A methionine on one of the target's helices lies in the middle of this site, offering a flexible, greasy side chain among charged neighbours. The target is an ABM domain-containing protein from Allomuricauda nanhaiensis, and the binder is a nanobody. Nothing here is measured: every structure and every effect on binding is a computed prediction.

Target sequence: MKNRVLLILLSVLVGNLACKKPKTNNTMIIEITKFQLKDGVTEDIFNQASLEFNKNYCSRCEGLVRRHLVKTDNGYMDIFLWKSREHVEKVQETFMQDEDAMKFASMIDTVGFEMKNYEAVGIYNFNN

Starting nanobody: QVQLVESGGALVQPGGSLRLSCAASGFTVRDAILRWYRQAPGKEREWVAGMMPGGIRISYEDSVKGRFTISRDDARNTVYLQMNSLKPEDTAVYYCNVWDGKKYWGQGTQVTVSS

Folding the sequences together gives this model.
């Protein structure tokens, strides 16, 4: 008797959990990295490497919508807009095996390096 | 004079474990992009695992996730690959790979998983 009651309760809980999964796959993602350059890497060298990275790697990234490379007071910020979390995760799984990606990444100092992903709750474009 | 010397390859039974080492000289492993590759007979070399400088990101090829672990010992300037739950399909020559201004390869160490 106890076992049958427990099985019924577990079946209901599992069914309800399966039906309530959030729909996050369509949410666009903003990936932000913040960093400084390694010693010996000039802005001119880095800017050229960024053009090559954009041409040879970013152009192949499925779901990458936009990239803004930003100079800050103490370094750089690279801002990526992705169509979905799945696109970001796929790129992150294969990033380290890509030779063009690794060439670019090798210029970045890891001291103070940060990377964060944000769900975009609104994206607004204007033709002013 | 960058050198990468892999060691620890051996013959092991399926389900066994093995730890590979890659002793580095001529650069600091903490500051480099660190990768492991493998090449089975008659196949192309394939990426297995990677670690960004400072350990800020670590990733694995799907078939080794949960079984293999890349790590680093900065005091010994050495990279490791811990391989658990080994399968016959893990049989390959394993190569250490490094990006530090240029790309460098070790000479490899043989891993054989067989009864």
């Amino acid at each position: 008797m106890k076992n049958r009651v427990l099985l019924i309760l577990l079946s209901v809980l599992v069914g309800n959990l399966a039906c309530k999964k959030p729909k996050t796959n369509n949410t666009m993602i903003i990936e932000i990295t913040k960093f400084q350059l390694k010693d010996g890497v000039t802005e001119d060298i880095f800017n050229q490497a960024s053009l090559e990275f954009n041409k040879n790697y970013c152009s192949r990234c499925e779901g990458l919508v936009r990239r803004h490379l930003v100079k800050t007071d103490n370094g750089y910020m690279d801002i990526f807009l992705w169509k979905s979390r799945e696109h970001v995760e796929k790129v992150q799984e294969t990033f380290m095996q890509d030779e063009d990606a690794m060439k670019f990444a090798s210029m970045i100092d890891t001291v103070g390096f940060e990377m964060k992903n944000y769900e975009a709750v609104g994206i607004y474009n204007f033709n002013n | 004079q960058v050198q990468l010397v892999e060691s620890g390859g051996a013959l092991v039974q399926p389900g066994g474990s093995l730890r590979l080492s890659c002793a580095a000289s001529g650069f600091t492993v903490r500051d480099a992009i660190l990768r492991w590759y493998r090449q089975a007979p008659g196949k192309e070399r394939e990426w297995v695992a990677g670690m960004m400088p400072g350990g800020i990101r670590i990733s694995y090829e799907d078939s080794v996730k949960g079984r293999f672990t890349i790590s680093r010992d900065d005091a010994r300037n050495t990279v490791y690959l811990q391989m658990n739950s080994l399968k016959p399909e893990d049989t390959a020559v394993y190569y250490c790979n490094v990006w530090d201004g240029k790309k460098y390869w070790g000479q490899g160490t043989q891993v054989t998983v067989s009864s």

Numbering runs sequentially along each chain, without an antibody scheme, and all mutations are in the binder.

The methionine is target M96. In the starting model, binder W47, M52 and R57 gather around it, while binder R35 hydrogen-bonds to its backbone and forms a salt bridge with target E99. Binder I33 and W99 lie against target M102, and binder D100 pairs with target K38.

## Variant 1: G50L

Predicted engagement of the target by the G50L variant falls sharply. Binder G50, in CDR2, only grazes target M96, and with leucine there the complex has no reliable pose. Glycine has no side chain, so a reasonable inference is that leucine needs room that this spot lacks.

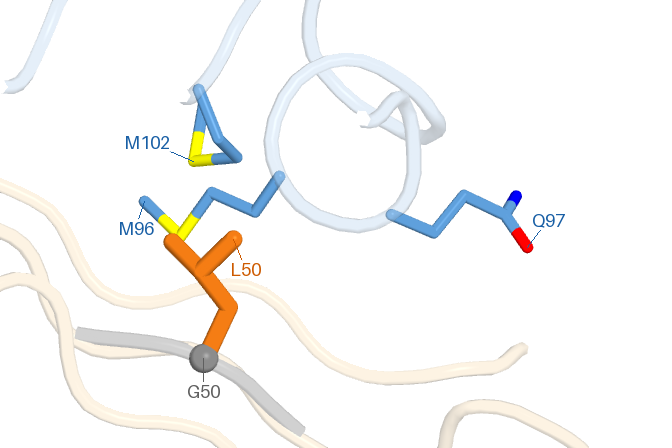
G50L laid onto the earlier pose near target M96, Q97 and M102, with the old side chain gray, the new one orange and target residues blue. Dashes in these pictures mark polar contacts in a single prediction; a bond that most other predictions lack is treated as absent in the text.

## Variant 2: I58F

With I58F installed, the binder is predicted to be about equivalent to the running best. Isoleucine and phenylalanine at this CDR2 position both just brush target M96, so the larger ring appears to add little. The starting design remains the running best.

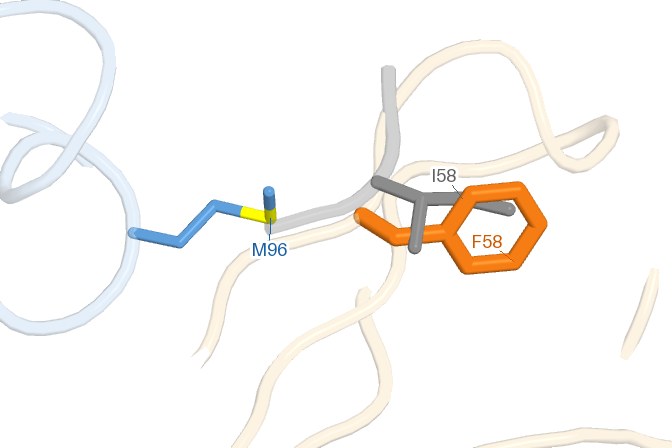
I58F beside target M96.

## Variant 3: G50L and S59M

The pairing of G50L and S59M probably binds far more loosely than the running best. Binder S59 originally skims target Q92, E93 and M96, but the variant has no dependable pose. G50L is already very damaging alone, so we learn only that methionine at 59 does not rescue it.

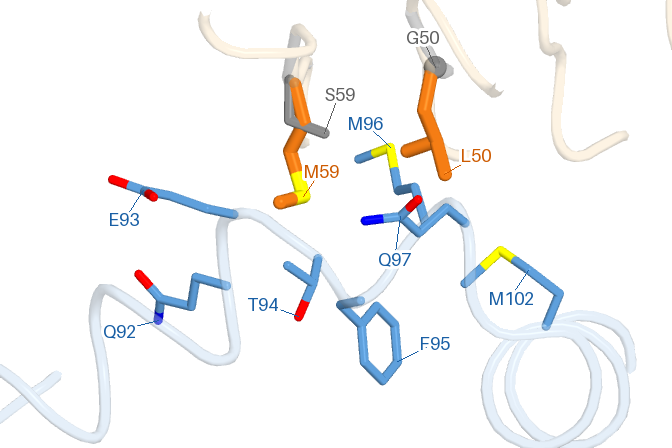
S59M and G50L laid onto the earlier pose, near target Q92, E93, F95 and M96.

## Variant 4: I33L and G54D

Following I33L and G54D, the binder is expected to hold the target less tightly. In CDR1, I33 rests against target M102, A105 and S106, whereas leucine keeps only M102. In CDR2, D54 reaches target F113, where glycine had no stable contact.

Binder S59 also settles onto target M96, but binder R57 leaves it, and the salt bridges from binder R35 to target E99 and from binder D100 to target K38 disappear. Either mutation could be responsible.

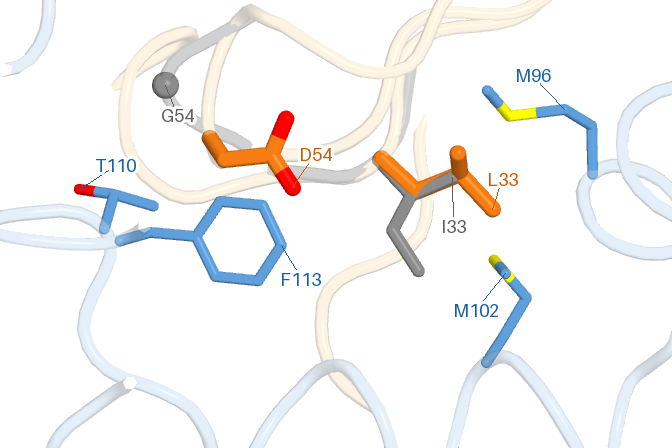
I33L and G54D with target M96, M102, T110 and F113, the old binder laid onto the new pose.

## Variant 5: G50A

Introducing G50A greatly lowers predicted affinity. The light touch on target M96 gives way to an uncertain pose, although alanine adds only a methyl group. The space may be extremely tight, or the binder may need glycine's backbone freedom here.

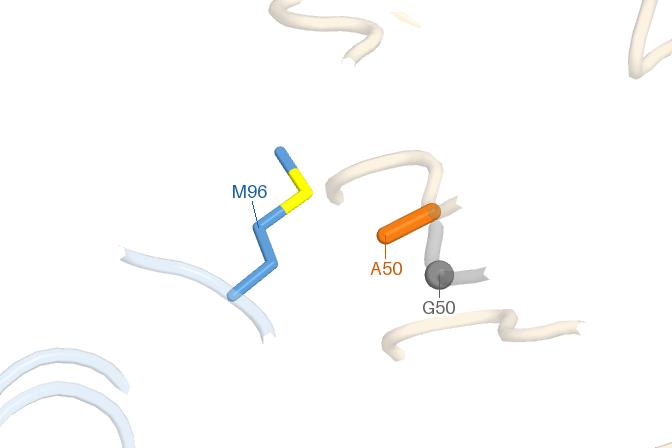
G50A beside target M96.

## Variant 6: R35D

Modelled engagement by the R35D variant drops steeply, and no convincing pose remains. Arginine in this CDR1 position bonds to both the backbone of target M96 and the carboxylate of target E99. Aspartate is shorter, cannot donate that hydrogen bond, and would bring negative charge toward E99, which plausibly explains the loss.

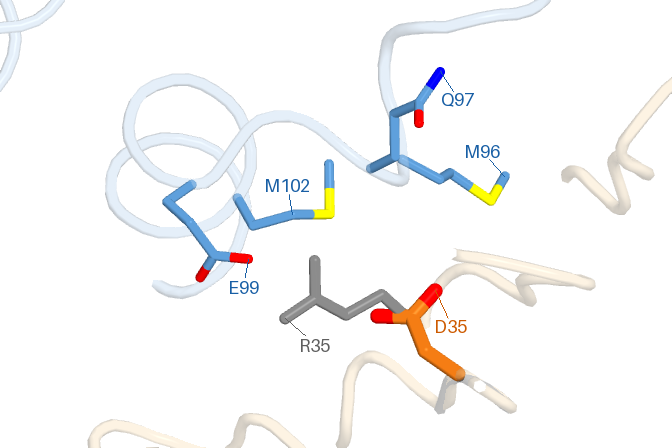
R35D laid onto the earlier pose, near target M96, Q97, E99 and M102.

## Variant 7: R35G and R57P

With R35G and R57P installed, the prediction is a far inferior binder, with no settled pose. Glycine removes the side chain that pairs with target E99. Proline replaces a long CDR2 arginine lying along target M96 and M115, and also constrains the backbone. The two effects cannot be separated.

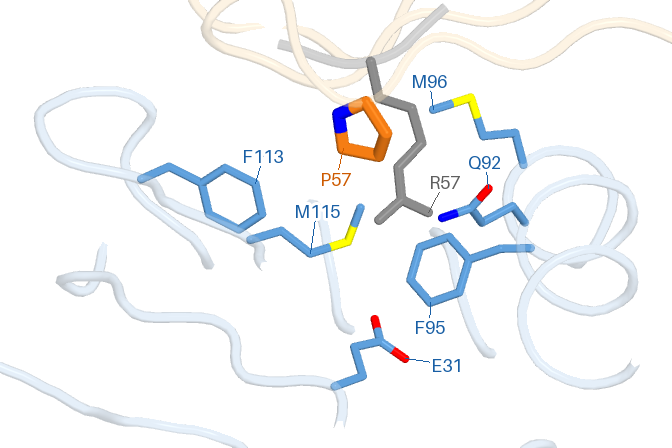
R57P with target F95, M96, F113 and M115 among the surrounding residues.

## Variant 8: I33V

I33V is probably looser than the running best, and its pose is uncertain. Valine keeps isoleucine's branching but is one carbon shorter. That carbon may be needed to fill the space against target M102, A105 and S106.

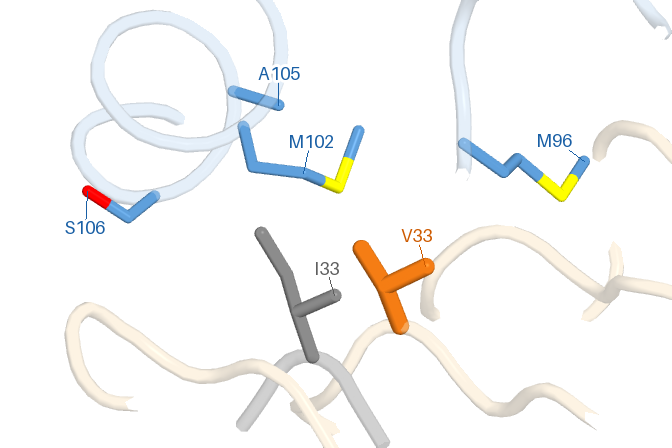
I33V near target M96, M102, A105 and S106.

## Variant 9: I33H

Following I33H, predicted binding is less tight. Yet histidine touches target M102, A105 and S106 just as isoleucine does, and binder S59 gains a hydrogen bond to the backbone of target E93. The contacts do not explain the decline. Perhaps a flat, polar ring suits this largely nonpolar patch less well.

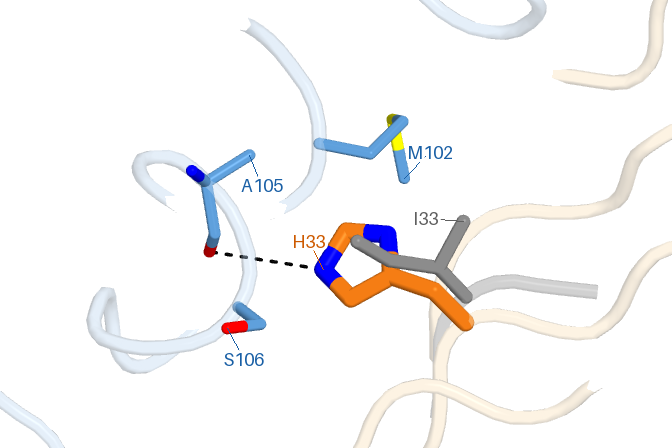
I33H against target M102, A105 and S106.

## Variant 10: G50V

Introducing G50V cuts computed affinity severely. Where glycine sits lightly beside target M96, valine leaves the binder without a credible placement. A branched side chain is presumably no easier to accommodate than alanine's methyl.

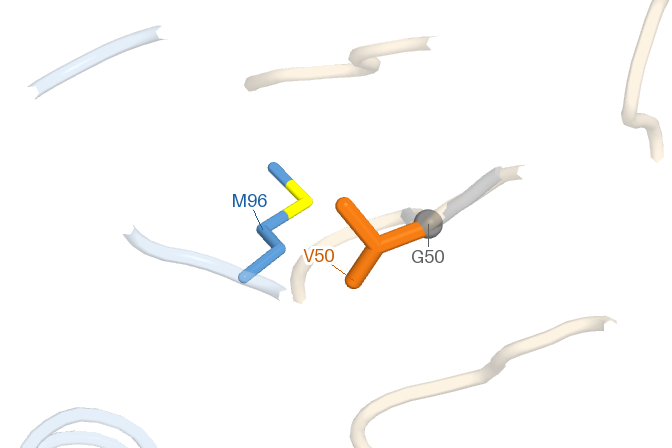
G50V laid onto the earlier pose, beside target M96.

## Variant 11: G50I

Predicted engagement by the G50I variant is much weaker, again without a trustworthy pose. Isoleucine would normally be a good partner for a methionine such as target M96, but matching chemistry helps only if the side chain fits.

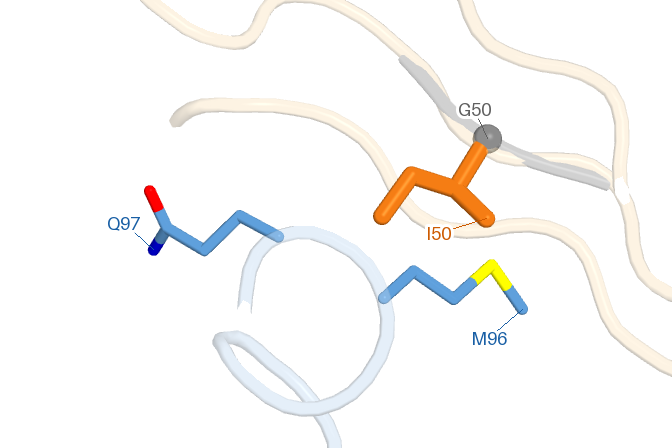
G50I laid onto the earlier pose, near target M96 and Q97.

## Variant 12: S59F and W99H

With S59F and W99H installed, the model predicts a superior binder. Serine at 59 only skims the target, whereas phenylalanine nestles against target Q92, F95 and M96, a sensible setting for an aromatic ring. In CDR3, histidine keeps tryptophan's contact with target M102 and exchanges target K103 for S106.

Binder R35 now leans on target M96 as binder R57 leaves it, and binder D100 loses its salt bridge to target K38. This variant cannot divide the credit between its mutations. Both carry forward in the new running best.

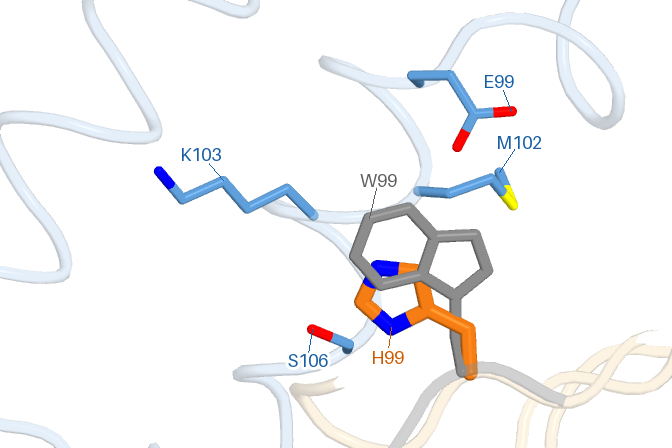
W99H near target E99, M102, K103 and S106.

## Variant 13: G101V

G101V is probably tighter than the running best. This CDR3 glycine hardly meets target S106, while valine reaches target V41 in a loop, making a hydrophobic contact. Binder D100 regains its salt bridge to target K38, and binder R35 adds contact with target M102.

Binder I56 leaves target F113, and binder D62 is no longer near the like charge of target E93. Valine may both fill space and steady CDR3. It carries forward.

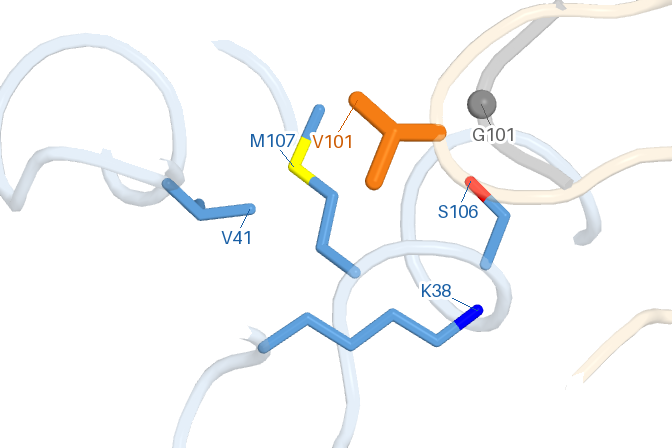
G101V with target K38, V41, S106 and M107.

## Variant 14: R35K and G54A

Following R35K and G54A, the binder is expected to bind far less tightly. Lysine keeps the hydrogen bond to the backbone of target M96 and the contacts with M96 and M102, but loses the salt bridge to target E99. Binder Y37 also loses its hydrogen bond to E99, and binder M52 parts from target M102.

Alanine at 54 firms up glycine's faint contact with target T110, and binder I56 returns to target F113. The lost bonds to E99 suggest that arginine's reach and shape matter beyond its charge, though G54A may share responsibility.

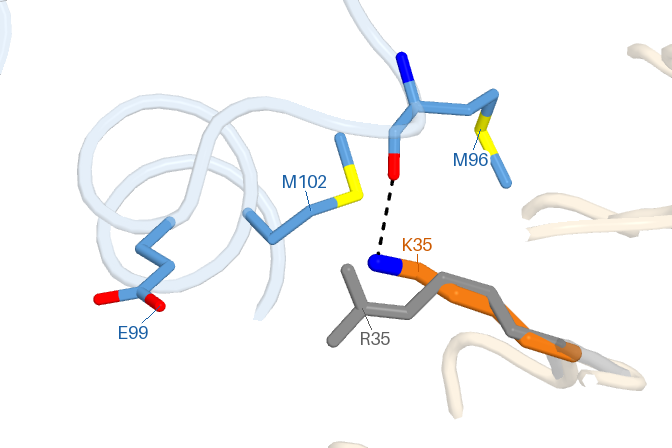
R35K with target M96, E99 and M102.

## Variant 15: I33P and R57T

Introducing I33P and R57T lowers predicted affinity drastically and leaves the pose unresolved. Proline replaces the isoleucine facing target M102, A105 and S106, and may distort CDR1. Threonine is probably too short to reach target M115 as arginine does. Neither effect is isolated.

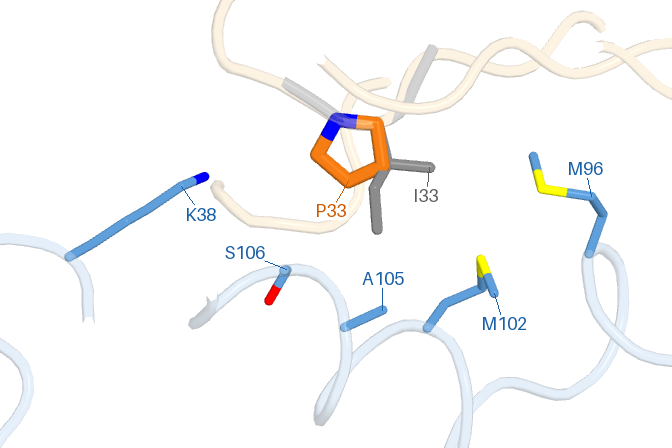
I33P laid onto the earlier pose, near target M102, A105 and S106.

## Variant 16: G50Q

Computed engagement by the G50Q variant declines heavily, with no reliable pose. A flexible, polar side chain near target M96 fares as poorly as the hydrophobic ones. This points to a need for glycine itself, whether for space or for backbone shape.

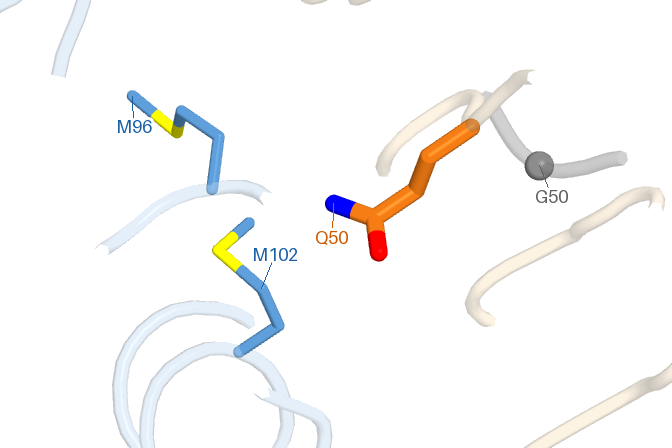
G50Q near target M96 and M102.

## Variant 17: H99I

With H99I installed, the binder is predicted to be roughly equivalent. In the running best, histidine touches target M102, K103 and S106. Isoleucine keeps M102 and S106, while binder R35 slips off target M102. A ring seems dispensable at this level of predicted binding, and histidine stays.

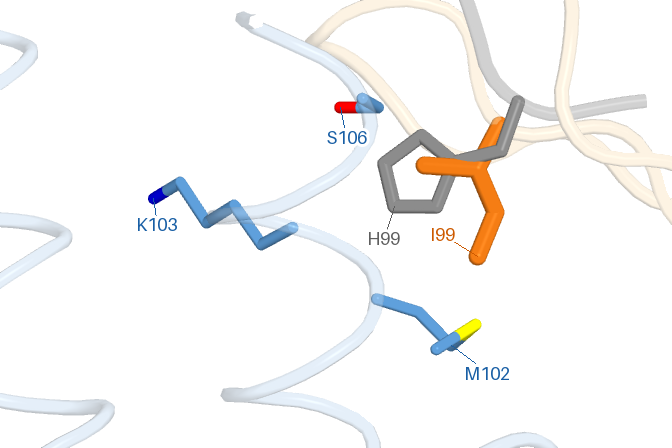
H99I with target M102, K103 and S106.

## Variant 18: H99W

H99W, which restores the original residue, is probably tighter than the running best. Tryptophan gives up target S106, keeps target M102 and K103, and both lies against and hydrogen-bonds to target E99. Binder V101 gains target M107, while binder M52 loses target M102.

The indole's broad face and NH group plausibly offer more than histidine or isoleucine can here. The result also suggests that S59F drove the gain in variant 12, although that comparison lacked V101. Tryptophan is kept.

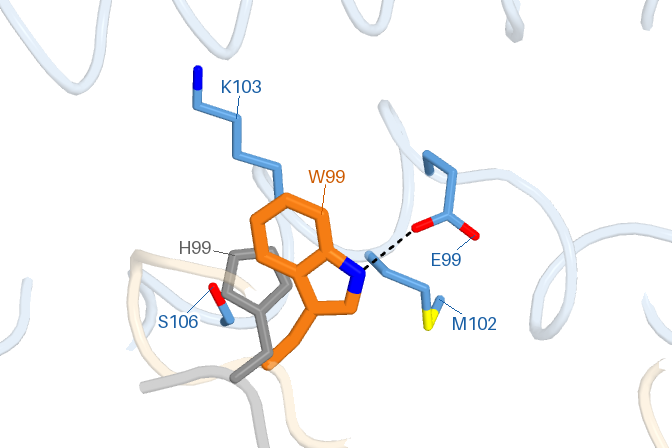
H99W with target E99, M102, K103 and S106.

## What the target wants

The best design overall is variant 18, which differs from the start only by S59F and G101V. It is predicted to bind far better than the start, with a confidently modelled interface.

Final nanobody: QVQLVESGGALVQPGGSLRLSCAASGFTVRDAILRWYRQAPGKEREWVAGMMPGGIRIFYEDSVKGRFTISRDDARNTVYLQMNSLKPEDTAVYYCNVWDVKKYWGQGTQVTVSS

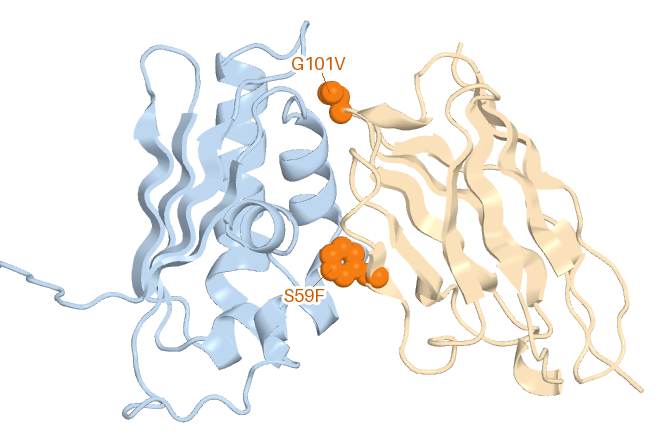
The whole final complex, with the target pale blue, the binder pale orange and side chains that differ from the start as orange spheres.

The predictions favor hydrophobic cover for target M96, supplied by binder W47, M52 and F59, with glycine kept at binder position 50. Target E99 is best met by arginine at 35, which also bonds to the M96 backbone, supported by binder K103 and the tryptophan at 99. Against target M102, A105 and S106, isoleucine is the preferred residue at 33.

At the edge, the predictions favor a small hydrophobic side chain at 101, where valine ends up touching target M107 and making a backbone hydrogen bond to target S106. Binder D31 and D100 hold target K38, binder P53 meets target T110, and binder R57 lies along target F113 and M115.

The changes to avoid are adding a side chain at 50, putting an acid at 35, and shortening isoleucine 33 or making it polar. Other replacements at 33 and 35, and those at 54 and 57, fare poorly in pairs, so their individual costs remain uncertain.